Mutating a nanobody against a glutaredoxin family protein

A cysteine from the Cys-x-x-Cys motif typical of glutaredoxins marks this site, between a basic loop and a helix bearing glutamates and isoleucines, with a strand alongside. The target is a glutaredoxin family protein from Gammaproteobacteria, possibly one domain of it, and the binder is a nanobody. Every structure and binding outcome here is computed, and none has been measured.

Target sequence: MYPKFYVYSKRGCHLCEELIEQLIEFLNSRAKIEIIDIESSKDLLNKYHADIPVVTFNDKEIFKHFFNKDITEQVLESFNQ

Starting nanobody: QVQLVESGGGLVQPGGSLRLSCAASGFTDTIFAMGWFRQDPGKEREFVAALSWFFGRTAYADSVKGRFTISRDNAKNTLYLQMNNPKPEDTAVYYCARSDYTTRLGREELYDYWGQGTQVTVSS

A model of the two together, with the target as the first chain:
């Protein structure tokens, strides 16, 4: 099974693009990253507009706003065990 | 299977215009960049323009700024290059390319998927 991180984002979110950029570089192809566009539904926008970027793994938020290298590494290590 | 298919190349007069298209199919990732590179025989391939698909950020080579415009149609999964006021120096094979990275848009080595290219010839 291949690990996949989801990042709740929207167009024009510079903080989101920066976080995703750092996540791509750290993961170095060891996991997939998928954007969830919060503008795709009213429910997502209402829930997340003040919180993005939010990173989830296995449907749980693991961190938000800024890239967290330590948490990302812990998640990846636990997945590979 | 993944595929990039360029179209729209051909002969154009200096000062005219031409629009290149690149249709993408078979890709499943949501984070990516797409761009245009060009090459004449015997020369190194050079960056022309690229964009970060979701975020909309663009980059251009200095030699084409103000003359070429990169854009996309998300519904058609198609990248465009509008070439206005082309010069004889713009004569080249133009390649569409896609990267799984959205950063460093001009870094050729980050692009893993390439089209077959389309010839653009600007008459002198």
């Amino acid at each position: 099974m291949y690990p996949k991180f989801y990042v709740y984002s929207k167009r024009g979110c510079h903080l989101c693009e920066e976080l995703i950029e750092q996540l791509i570089e750290f993961l170095n192809s060891r996991a997939k990253i998928e954007i969830i566009d919060i503008e795709s539904s009213k429910d997502l926008l209402n829930k997340y507009h003040a919180d993005i970027p939010v990173v989830t793994f296995n449907d749980k938020e693991i961190f938000k706003h800024f890239f967290n290298k330590d948490i990302t590494e812990q998640v990846l290590e636990s997945f590979n065990q | 299977q993944v595929q990039l298919v360029e179209s729209g190349g051909g002969l154009v007069q200096p000062g005219g215009s031409l629009r290149l298209s690149c249709a993408a199919s078979g890709f499943t990732d949501t984070i990516f960049a797409m761009g245009w590179f060009r090459q004449d025989p015997g020369k190194e391939r050079e960056f022309v323009a690229a964009l970060s698909w979701f975020f909309g950020r663009t980059a251009y080579a200095d030699s084409v700024k103000g003359r070429f415009t990169i854009s996309r149609d998300n519904a058609k999964n198609t990248l465009y290059l509008q070439m206005n006021n082309p010069k004889p120096e713009d004569t080249a094979v133009y390649y569409c390319a896609r990267s799984d990275y959205t950063t460093r848009l001009g870094r050729e080595e980050l692009y893993d998927y390439w089209g077959q290219g389309t010839q653009v010839t600007v008459s002198s």

Numbering runs sequentially along each chain, without an antibody scheme. Each mutant is made from and compared with the current lead, initially the starting nanobody.

How does Thr103Tyr in CDR3 rate for affinity: positive, negative or null?

Result: Negative, the prediction says. Thr103 rests against Glu21 on the target helix, whereas the mutant cannot be placed with confidence. A large ring may not fit there.

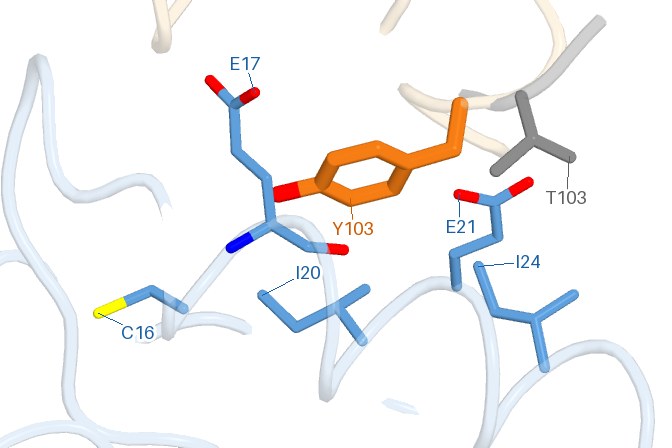
Thr103Tyr near target Glu17, Ile20, Glu21 and Ile24, with the old side chain gray, the new one orange and target residues blue. Here and below, any dashes link polar atoms that lie close in one sampled model; the text goes by what most predictions agree on, which may be fewer bonds.

Do Ser52Gly and Phe55Leu in CDR2 raise, lower or preserve binding?

Result: They are predicted to lower it. Ser52 hydrogen-bonds to target Glu17, and Phe55 covers target Cys16, Glu17, Ile20 and Ile35. The mutant lacks both hydroxyl and ring and has no reliable pose. Either loss could be responsible.

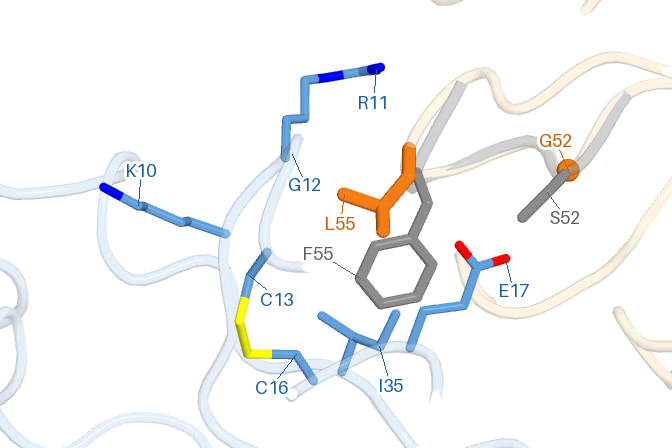
Ser52Gly and Phe55Leu, overlaid on the lead's pose, near target Cys13, Cys16, Glu17 and Ile35.

Is Phe54Met in CDR2 tolerated without loss of affinity?

Result: No, predicted affinity falls. Phe54 lies against target Ser9, Lys10, Arg11, Ile35 and Asp37, and its backbone hydrogen-bonds to Arg11. With methionine the placement becomes uncertain, suggesting that a flexible chain cannot replace the flat ring.

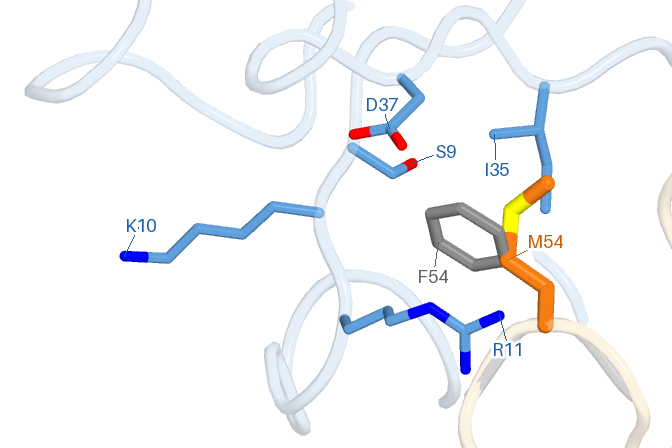
Phe54Met, overlaid on the lead's pose, near target Ser9, Lys10, Arg11, Ile35 and Asp37.

Does binding go up, go down or stay flat after Thr30Trp in CDR1?

Result: Down, as modelled. Thr30 hydrogen-bonds to the backbone of target Ile35, and the mutant finds no convincing position. Tryptophan removes the hydroxyl and probably crowds the strand.

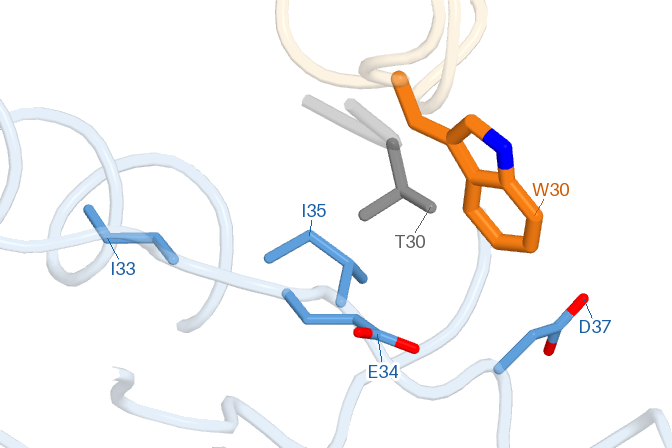
Thr30Trp near target Ile33, Glu34, Ile35 and Asp37.

Are Tyr101Met and Thr103Asn in CDR3 positive, negative or null for affinity?

Result: Most likely negative, by prediction. Tyr101 and Thr103 lean on target Ile24 and Glu21, respectively, and the mutant's pose is unresolved. Helix packing may suffer from either mutation.

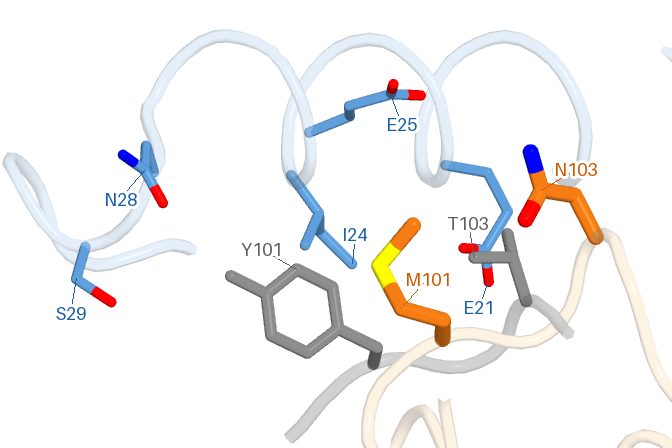
Tyr101Met and Thr103Asn near target Glu21, Ile24, Glu25 and Asn28.

Does Arg104Gln in CDR3 raise, lower or preserve binding?

Result: It lowers predicted binding. Arg104 only grazes target Glu25, yet glutamine leaves no dependable pose. So slight a contact explains little, though positive charge may help near this acidic helix.

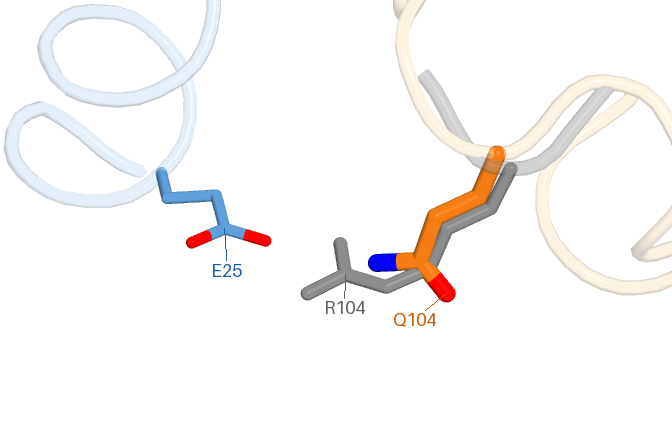
Arg104Gln, overlaid on the lead's pose, near target Glu25.

Can CDR3 take Asp100Glu and Tyr101Glu without losing affinity?

Result: No, a loss is expected. Asp100 brushes target Ile24 while Tyr101 packs against it, and the mutant has no clear docking position. Trading a ring for extra negative charge plausibly suits neither that isoleucine nor the nearby glutamates, though the two mutations are not separated.

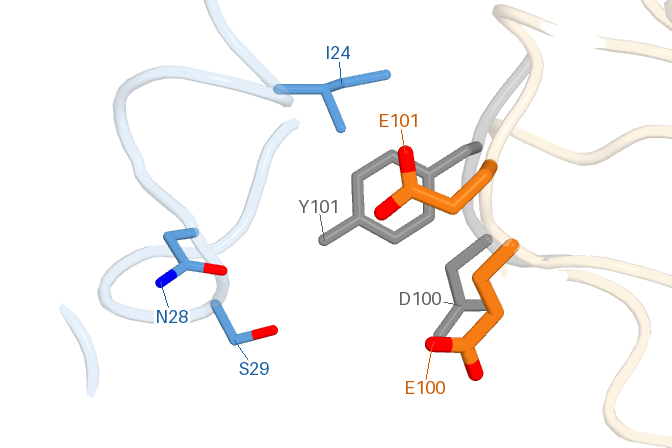
Asp100Glu and Tyr101Glu near target Ile24, Asn28 and Ser29.

Is binding up, down or flat after Arg57His in CDR2?

Result: Down, in the prediction. Arg57 forms a salt bridge with target Glu17, while the mutant's placement is doubtful. Histidine, shorter and mostly neutral, probably cannot maintain that pairing.

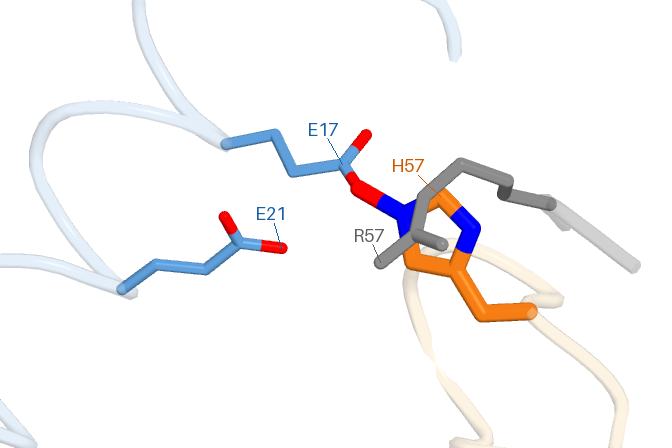
Arg57His near target Glu17 and Glu21.

How does Arg104His in CDR3 rate for affinity?

Result: Negative, as computed. Arginine's light touch on target Glu25 again gives way to an uncertain pose. Like glutamine, histidine lacks a dependable positive charge, which may be the shared problem.

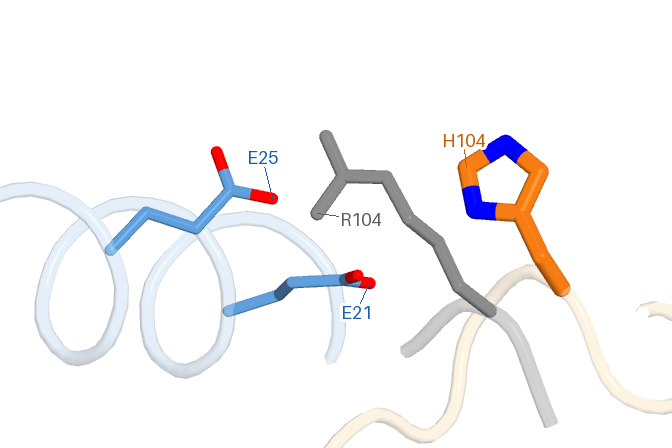
Arg104His near target Glu21 and Glu25.

Do Phe54Ser and Phe55Met in CDR2 raise, lower or preserve binding?

Result: They lower it in the model. The rings cover the target's basic loop, Ile35 and the start of the helix, and without them no trustworthy pose emerges. Lost aromatic packing is a likely cause, though neither mutation is isolated.

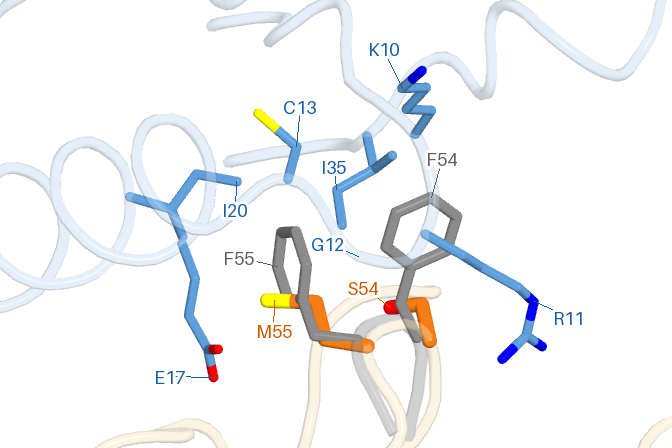
Phe54Ser and Phe55Met, overlaid on the lead's pose, near target Lys10, Arg11, Glu17, Ile20 and Ile35.

Is Thr102Ile in CDR3 tolerated without loss of affinity?

Result: Yes, and predicted affinity even improves. Threonine scarcely reaches target Glu17, whereas isoleucine packs against Glu17 and Ile20 and makes a backbone hydrogen bond to Glu21. Binder Phe55 also gains target Ser9, and binder Arg104 gains a salt bridge to Glu21. The larger nonpolar side chain seems to seat CDR3 better on the helix. This becomes the current lead.

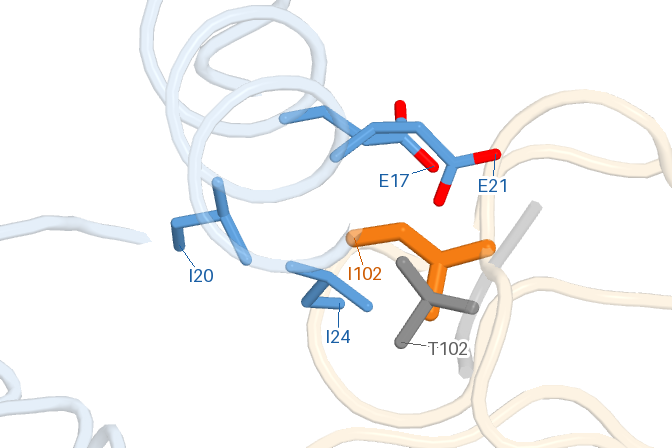
Thr102Ile near target Glu17, Ile20, Glu21 and Ile24.

Is binding up, down or flat after Asp29Ser and Thr30Ser in CDR1?

Result: Up, as predicted. Binder Asp29, initially paired with target Lys32, has no stable contact in the current lead, and neither does its replacement. Thr30 skims target Glu34 and Ile35, and Ser30 skims only Ile35. These contacts do not explain the gain. Both serines are carried forward.

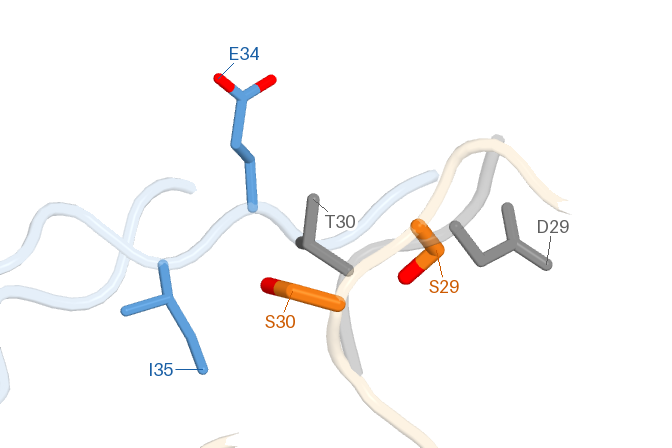
Asp29Ser and Thr30Ser near target Glu34 and Ile35.

Is Arg104Tyr in CDR3 positive, negative or null for affinity?

Result: Strongly negative, by prediction. Arg104 now forms salt bridges with target Glu21 and Glu25, and the tyrosine mutant cannot be positioned reliably. As with glutamine and histidine, the missing charge is the likeliest reason.

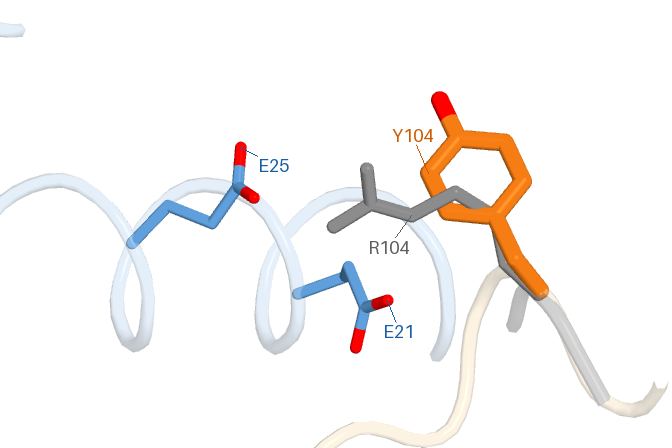
Arg104Tyr, overlaid on the lead's pose, near target Glu21 and Glu25.

Does Asp100Lys in CDR3 raise, lower or preserve binding?

Result: It raises modelled binding. Aspartate hardly meets target Ile24, but lysine packs against it, presumably through its long hydrocarbon stem. Reversing the charge may also suit the acidic helix, although no new salt bridge appears. Binder Phe55 gains target Lys10, while binder Tyr101 loses its packing on Glu25. Lys100 joins the current lead.

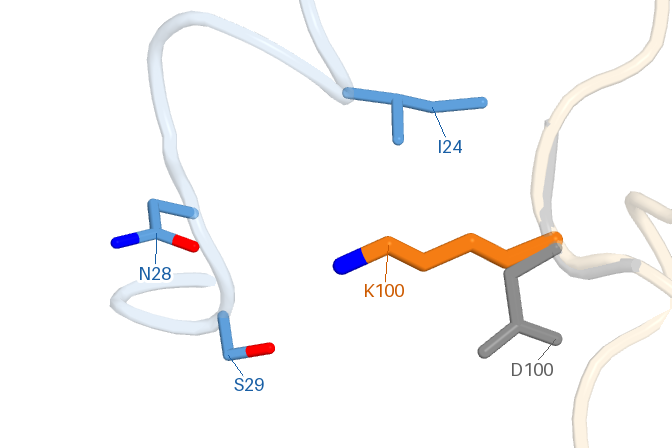
Asp100Lys near target Ile24, Asn28 and Ser29.

Can CDR1 take Phe32Leu without losing affinity?

Result: Yes, and affinity is expected to rise. Phenylalanine has no lasting target contact, whereas leucine packs against target Ile24. Binder Thr28 gains hydrogen bonds to target Lys4 and Lys32, and binder Ser29 settles against Lys32. Meanwhile, binder Ile31 leaves target Ile20, Ile33 and Ile35. The smaller side chain apparently lets CDR1 reposition along the strand. Leu32 is kept.

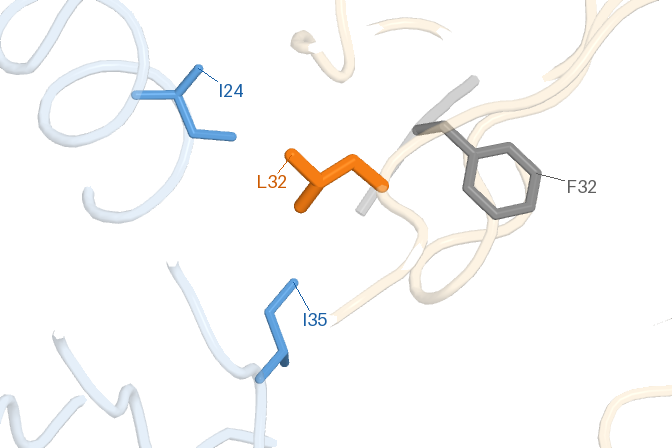
Phe32Leu near target Ile24 and Ile35.

Is binding up, down or flat after Ser29Asp in CDR1 and Arg57Val in CDR2?

Result: Down, as computed. Asp29 packs against target Lys32 just as serine does, but Val57 barely reaches target Glu17, giving up arginine's packing and salt bridge. Binder Ser30 also loses its backbone hydrogen bond to target Glu34. The broken salt bridge echoes Arg57His, though Asp29 may contribute.

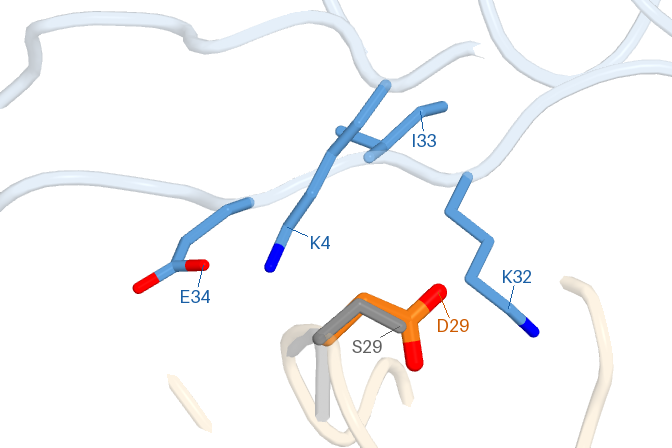
Ser29Asp near target Lys4, Lys32, Ile33 and Glu34.

How do Ser29Asn and Ser30Gly in CDR1 rate for affinity?

Result: Strongly negative, in the prediction. Asn29 still meets target Lys32, but Ser30's hydrogen bonds to target Ile33, Glu34 and Ile35 vanish with glycine. Also lost are binder Thr28's bond to target Lys4, Leu32's packing on Ile24 and Arg57's packing on Glu17. New contacts from binder Tyr101 to target Glu21, and Ile102 to Glu17 and Glu21, do not compensate. Glycine may loosen the loop's grip on the strand, but it is not tested alone.

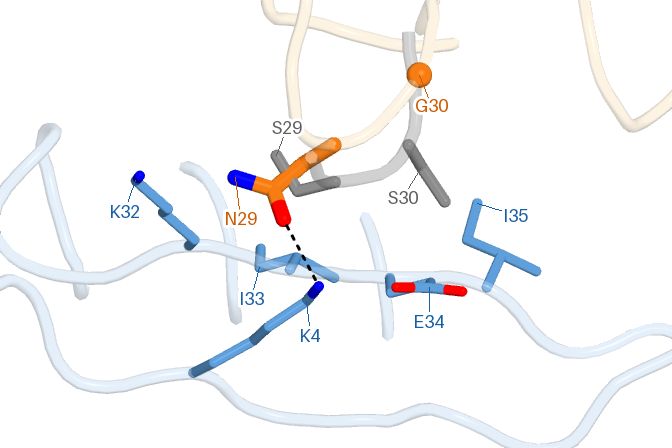
Ser29Asn and Ser30Gly near target Lys4, Lys32, Ile33, Glu34 and Ile35.

The best design overall carries Asp29Ser, Thr30Ser, Phe32Leu, Asp100Lys and Thr102Ile. It is predicted to bind far better than the starting nanobody, with a confidently modelled interface.

Final nanobody: QVQLVESGGGLVQPGGSLRLSCAASGFTSSILAMGWFRQDPGKEREFVAALSWFFGRTAYADSVKGRFTISRDNAKNTLYLQMNNPKPEDTAVYYCARSKYITRLGREELYDYWGQGTQVTVSS

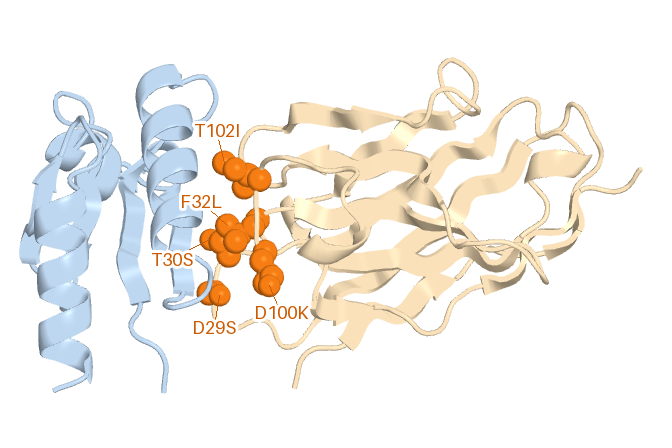
The whole final complex, with the target pale blue, the binder pale orange and side chains that differ from the start as orange spheres.

Against this target, the predictions favor aromatic rings at binder positions 54 and 55, covering the target's Ser9 to Arg11 loop, Ile35, Cys16 and Ile20. Along the helix, they favor nonpolar packing from binder Leu32, Tyr101 and Ile102 around target Ile24, lysine over aspartate at 100, and a compact threonine at 103 against target Glu21. Binder arginines at 57 and 104 pair with target Glu17 and Glu25. At the strand, small polar residues at binder 28 to 30 meet target Lys4 and Lys32 and hydrogen-bond along Ile33 to Ile35.

The predictions argue against removing either arginine or placing bulky rings at 30 or 103. They also disfavor replacing Phe54 and, on evidence from paired mutations only, replacing Phe55 or Tyr101, adding negative charge to CDR3, or putting glycine at 30.